# A nanobody and its mutants against acylphosphatase

Our target was acylphosphatase from Microbacteriaceae.

Target sequence: MIRRHVLVSGHVQGVGYRYLARKHADRLGIAGWVRNLPDGRVEAEIEGEDAAVETMLRRLEAGPPGSRVTGLEVAERPLAEPAEGAARFQILR

Starting nanobody, numbered sequentially along the chain: EVQLLESGGGLVQPGGSLRLSCAASGFTFSNYAMSWVRQAPGKGPEWVSGIDANGNIIYYADSVKGRFTISRDNSKNTLYLQMNSLRAEDTAVYYCARARGESDVRDIAYRGQGTLVTVSS

A model of the two together, with the target as the first chain:
Amino acid sequence: MIRRHVLVSGHVQGVGYRYLARKHADRLGIAGWVRNLPDGRVEAEIEGEDAAVETMLRRLEAGPPGSRVTGLEVAERPLAEPAEGAARFQILR
Amino acid sequence: EVQLLESGGGLVQPGGSLRLSCAASGFTFSNYAMSWVRQAPGKGPEWVSGIDANGNIIYYADSVKGRFTISRDNSKNTLYLQMNSLRAEDTAVYYCARARGESDVRDIAYRGQGTLVTVSS
Repeated sequence: MIRRHVLVSGHVQGVGYRYLARKHADRLGIAGWVRNLPDGRVEAEIEGEDAAVETMLRRLEAGPPGSRVTGLEVAERPLAEPAEGAARFQILR
Repeated sequence: EVQLLESGGGLVQPGGSLRLSCAASGFTFSNYAMSWVRQAPGKGPEWVSGIDANGNIIYYADSVKGRFTISRDNSKNTLYLQMNSLRAEDTAVYYCARARGESDVRDIAYRGQGTLVTVSS
């Protein structure tokens, strides 16, 4: 189990990026969240099994059709405390 | 023979900046993920930052995020670490490290001899 903070640069807002991230996270068993930043980037935290997180990072790098991902910045995070009844992966505002 | 040669270390005051370089030879640099690892006096090694083979995915330890910037120039076989807002706890020998493959920045196969960074008043 690992947790990562991710900043996604490029043409990544208004292209269905957050919806695609949730779809991949649900399939891979990834917990966390994703949101748009005011500066045009997408920010996420992703938590799961090591191999699943690495796969998720590759999906985030690829992005949906119509996007252009120019880079990802990834940082380590401590594992989060479990939240009772919360959705596993959330889109935040 | 894989060779990694770090340079750019030195003595700097808190809040200062340094730029480290790592010259790579003996392998196809653009096929490998690269990392910076540091070892403070009397401590074990600490992974600092990594970058995948093509430079699209960049990783930072939480302790350096926002202050350090890793980059690479595959045409020059060179890895860089720009260190800003340096603190006393950044004092360490900094090692350039090659991963075993293209993307797993923490699977270290080789490292150089290191360059000393001292952050002190």

However believable they seem, the structures and binding effects that follow were all computed, and none was measured.

## CDR2 and the target's helix

Let's begin in the nanobody's second binding loop, CDR2, with aspartate in place of Asn54. This mutant ranked worse than the starting design. The asparagine had only grazed Glu61, on a helix of the target, and with aspartate the complex could not be modelled reliably. A negative charge so near a glutamate may have been unwelcome.

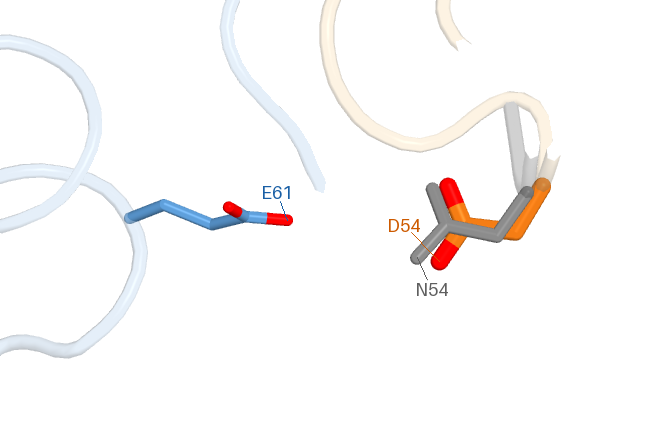
Aspartate (orange) in place of Asn54 (gray), overlaid on the starting pose, with the target's Glu61 in blue. These views use one predicted model apiece and draw its polar contacts as dashes; the text goes by what most predictions agree on, which may be fewer bonds.

Three residues along, lysine in place of Ile57 was predicted to weaken binding. The isoleucine had rested against the target's Arg58 and Glu61, whereas the lysine mutant had no trustworthy pose. Remember that even charged residues have nonpolar stems, and in this design a compact hydrophobic side chain may have covered them better than a flexible, charged one.

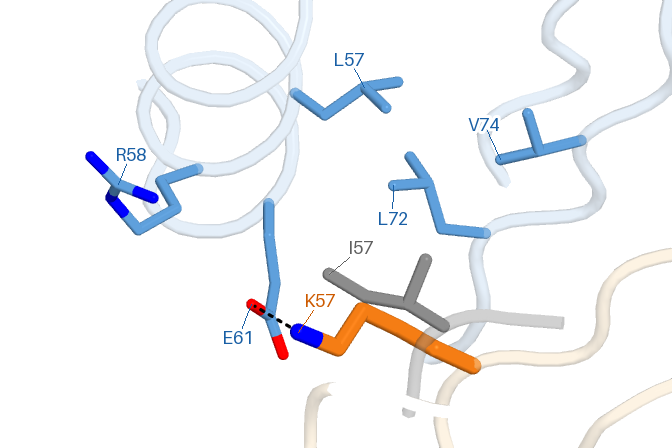
Lysine in place of Ile57, with target residues Leu57, Arg58, Glu61, Leu72 and Val74.

What about arginine in place of Ile57? It was inferior to the starting design by the score. You might imagine it pairing with the target's Glu61, but no dependable structure emerged to support that. In this setting, giving up the isoleucine's packing and bringing a positive charge toward the target's Arg58 apparently cost more than it returned.

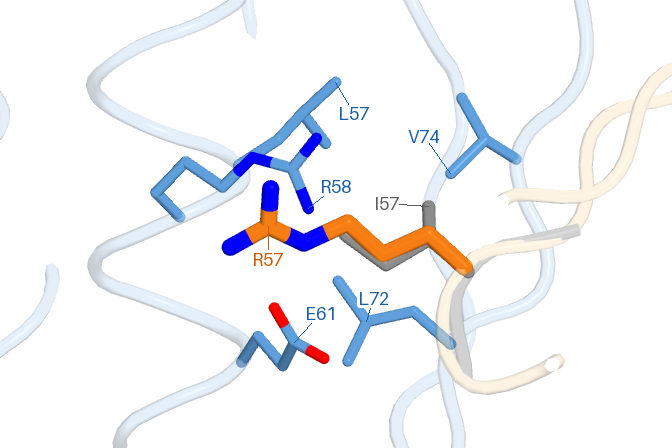
Arginine in place of Ile57, superimposed on the starting pose, near the target's Arg58, Glu61 and Leu72.

## CDR3 and the target's Arg58

Over in CDR3, tyrosine in place of Ser103 was predicted to impair binding. The serine had formed a hydrogen bond with the target's Arg58. Tyrosine also offers a hydroxyl, but holds it at the far end of a rigid ring, which may not have fitted the same space. The mutant's placement was too uncertain to tell.

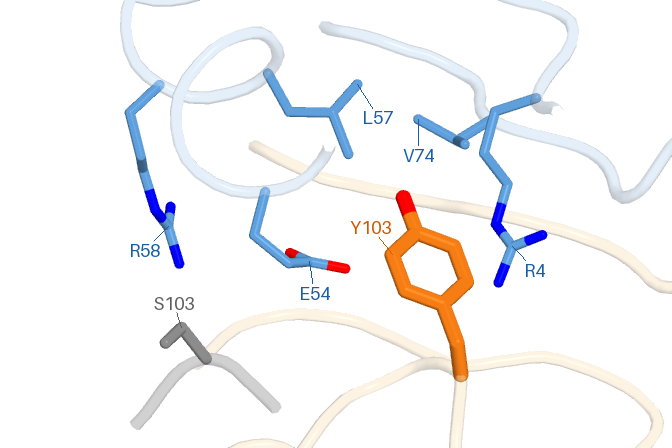
Tyrosine in place of Ser103, laid onto the starting pose, with the target's Arg4, Glu54, Leu57, Arg58 and Val74.

## CDR2 across the helix and strand

Back in CDR2, glutamate in place of Ile57 ranked worse than the starting design. Of the isoleucine's two target partners, Arg58 could attract a glutamate, but Glu61 would repel it, and the prediction settled on no clear arrangement. With both signs of charge now tried, the likely reading was that the starting design benefited from nonpolar packing here.

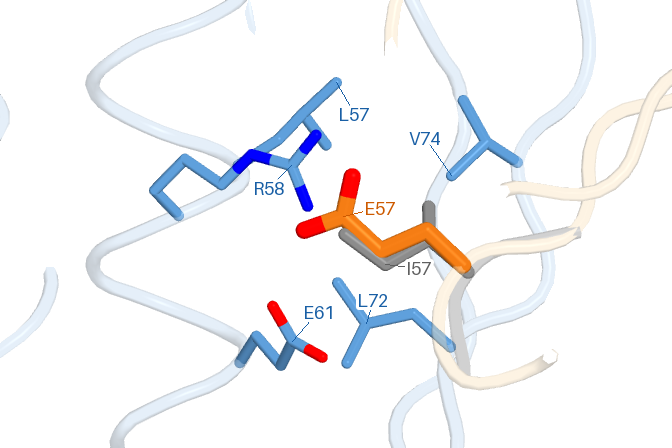
Glutamate in place of Ile57, overlaid on the starting pose, beside the target's Leu57, Arg58 and Glu61.

The next mutation, aspartate in place of Tyr59, was predicted to diminish binding. This CDR2 tyrosine had lain against two hydrophobic target residues, Leu57 on the helix and Val74 on a strand. The mutant gave no convincing complex, plausibly because a short, charged side chain that prefers water made a poor cover for that greasy patch.

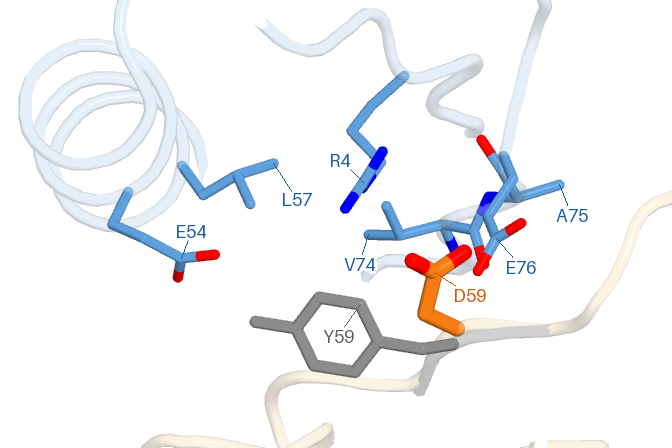
Aspartate in place of Tyr59, set on the starting pose, with target residues including Leu57, Val74 and Glu76.

With tryptophan in place of Asn54, the nanobody was inferior by the score, so the starting design remained the current lead. A light touch on the target's Glu61 gave way to an unresolved binding mode. Since aspartate had also fared worse, this position perhaps preferred something both small and neutral.

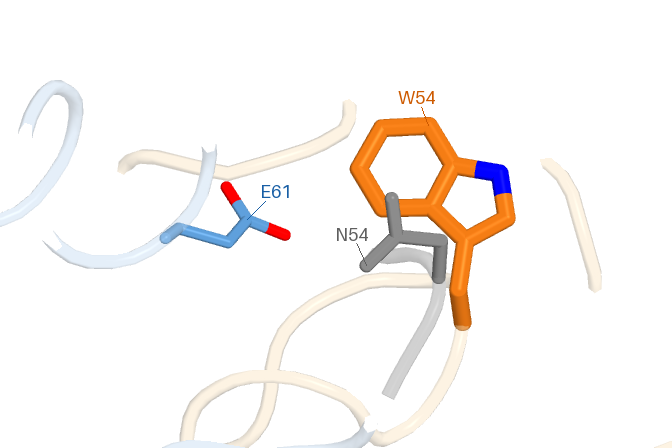
Tryptophan in place of Asn54, shown with the target's Glu61.

Then came isoleucine in place of Asn56, which was predicted to boost binding and became the current lead. The asparagine had hydrogen-bonded to the target's Glu61. Isoleucine instead packed against Glu61 and Gly71, while keeping the backbone hydrogen bond to the target's Leu72.

Notice that Glu61 still had a polar partner, because the binder's Asn54 now hydrogen-bonded to it. Farther off, the binder's Arg106 no longer sat near the like-charged Arg4 of the target. The gain probably reflected added packing at little cost in hydrogen bonding.

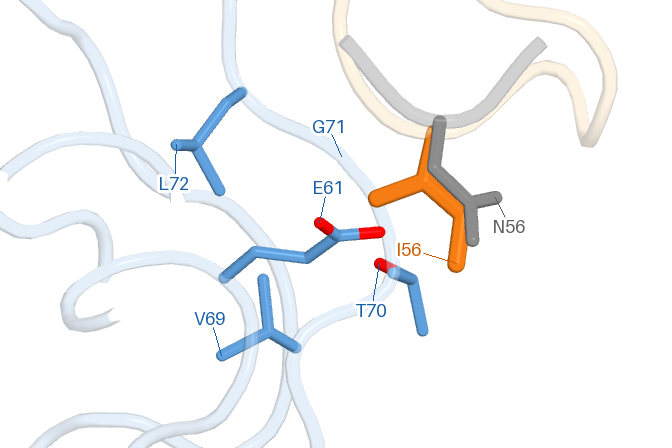
Isoleucine in place of Asn56, with the target's Glu61 and its stretch from Val69 to Leu72.

On that new background, threonine in place of Ile58 ranked better, and it too was carried forward. Both residues made the same backbone hydrogen bonds with the target's Leu72 and Val74, so the contacts did not explain the difference. One possibility is that threonine kept the branched shape that suits a strand while being more comfortable in water.

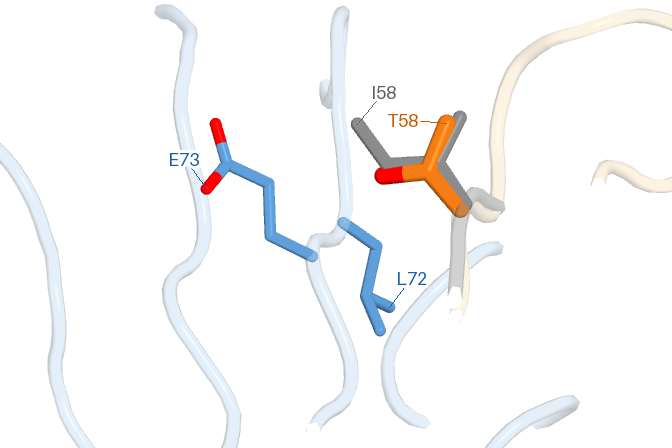
Threonine in place of Ile58, alongside the target's Leu72 and Glu73.

Still in CDR2, threonine in place of Asp52 was predicted to strengthen binding, and it joined the other two mutations in the current lead. The aspartate had made a salt bridge with the target's Arg58, but had also sat close to the negative Glu61. Threonine made no lasting target contact, while the binder's Ile56 gained packing against the target's Thr70. Relief from repulsion, together with that packing, seems to have outweighed the salt bridge. So when you judge a charge, look at all its neighbours.

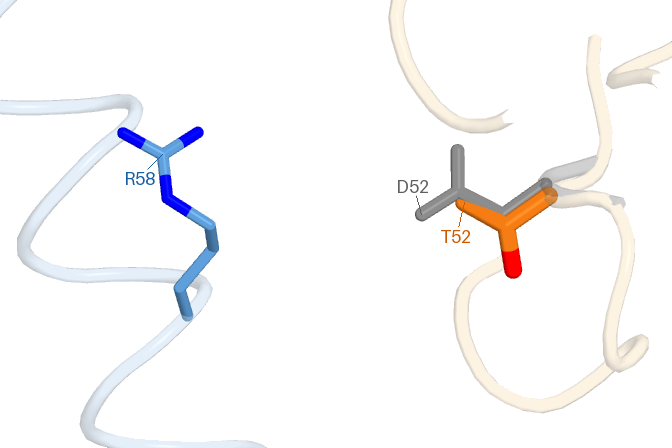
Threonine in place of Asp52, shown with the target's Arg58.

Now consider valine in place of Ile56. By the score, this mutant was inferior to the current lead. Valine kept the backbone bond to the target's Leu72 and still touched Glu61, but it lost Thr70 and Gly71. It is just one carbon smaller than isoleucine, which suggests that the extra reach toward the strand mattered.

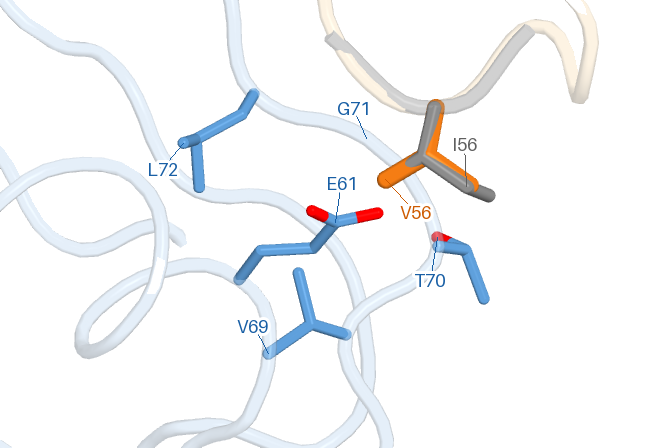
Valine in place of Ile56, with target residues Glu61, Thr70, Gly71 and Leu72.

Going up in size, tryptophan in place of Ile56 ranked far worse than the current lead. Isoleucine had nestled among the target's Glu61, Thr70 and Gly71, and the tryptophan mutant could not be placed with any assurance. With the backbone held against the target's Leu72, there was presumably little room for a double ring.

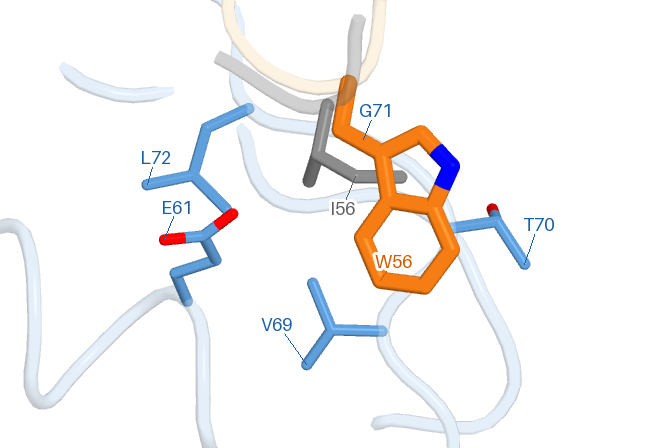
Tryptophan in place of Ile56, beside the target's Glu61 and residues Val69 through Leu72.

Arginine in place of Ile57 then came up again, this time in the triple mutant. It ranked about the same as the current lead and was not kept. Here the isoleucine had packed against the target's Glu61 and Leu72. Arginine preserved both contacts and added salt bridges to the target's Glu54 and Glu61, but the binder's Ile56 lost touch with Thr70.

That loss, and the cost of drawing charges out of water, may have cancelled the gains. Recall that this same mutation ranked worse in the starting design, so its effect depended on the surrounding sequence.

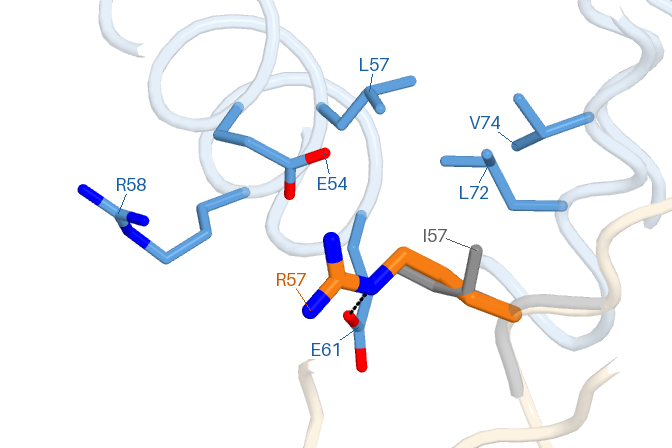
Arginine in place of Ile57, with the target's Glu54, Arg58, Glu61 and Leu72.

## CDR3 and the target's Glu76

In CDR3, leucine in place of Arg106 was predicted to diminish binding relative to the current lead. The arginine had formed a salt bridge with Glu76 on the target's strand, and leucine found no steady partner. Shorter and uncharged, it apparently offered nothing to make up for the lost pair.

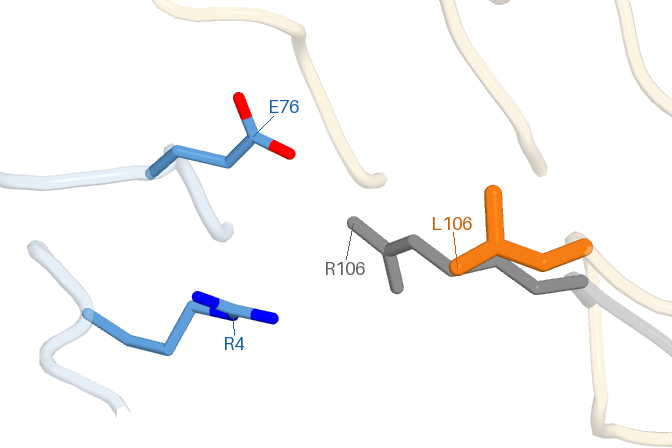
Leucine in place of Arg106, with the target's Arg4 and Glu76.

## Along the CDR2 backbone

Isoleucine in place of Thr58 restored the original residue and was predicted to impair binding. Once more, the main-chain hydrogen bonds to the target's Leu72 and Val74 were unchanged, leaving the cause open. Still, the preference for threonine had now appeared with either aspartate or threonine at binder position 52.

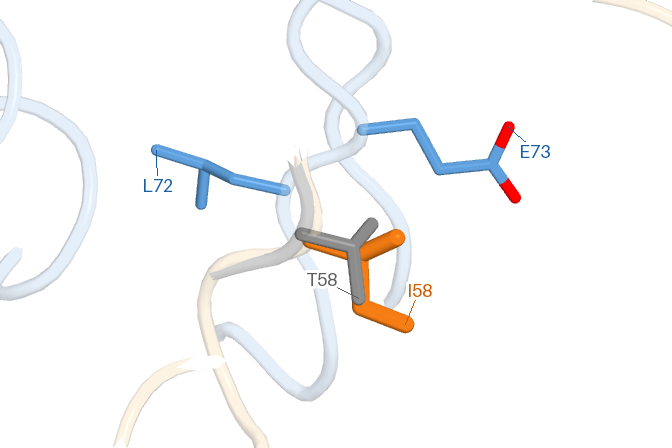
Isoleucine in place of Thr58, next to the target's Leu72 and Glu73.

Glycine in place of Ala53 left predicted binding essentially unchanged, and the current lead stood. Neither residue made a persistent contact with the target. Removing a methyl group allows a backbone more freedom, but that seemed to matter little at this point in CDR2.

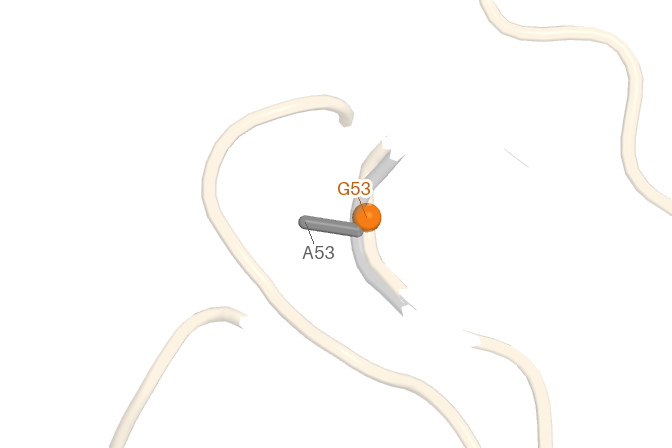
Glycine in place of Ala53, with no target residue near enough to be drawn.

## The interface as a whole

The best design overall carried threonine in place of Asp52, isoleucine in place of Asn56 and threonine in place of Ile58. It ranked far better than the start, and its interface was modelled with moderate confidence.

Final sequence: EVQLLESGGGLVQPGGSLRLSCAASGFTFSNYAMSWVRQAPGKGPEWVSGITANGIITYYADSVKGRFTISRDNSKNTLYLQMNSLRAEDTAVYYCARARGESDVRDIAYRGQGTLVTVSS

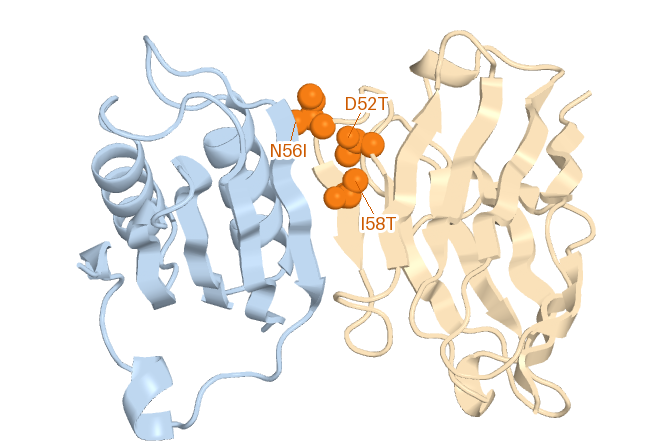
The whole final complex, with the target in pale blue, the binder in pale orange and the side chains that differ from the start as orange spheres.

So what did this target want from a binder? The predictions favored a backbone paired with its strand, with binder residues 56, 58 and 60 hydrogen-bonding along the target's Leu72, Val74 and Glu76. On that frame, they preferred a medium-sized hydrophobic side chain at position 56, where isoleucine surpassed asparagine, valine and especially tryptophan. At position 58 they preferred threonine, for reasons the contacts did not reveal.

Toward the helix, they favored a small, neutral residue at binder position 52 and asparagine at 54 as a partner for the target's Glu61. Isoleucine suited position 57, with arginine matching it only in the later background. They also favored keeping the binder's Tyr59 over the target's Leu57 and Val74, and its positive Arg106 opposite the target's Glu76.

What they disfavored is just as useful to take away: acidic side chains near the target's Glu61 or over its hydrophobic patch, bulky rings at binder positions 54, 56 and 103, and a side chain at 56 too short to pack against the strand.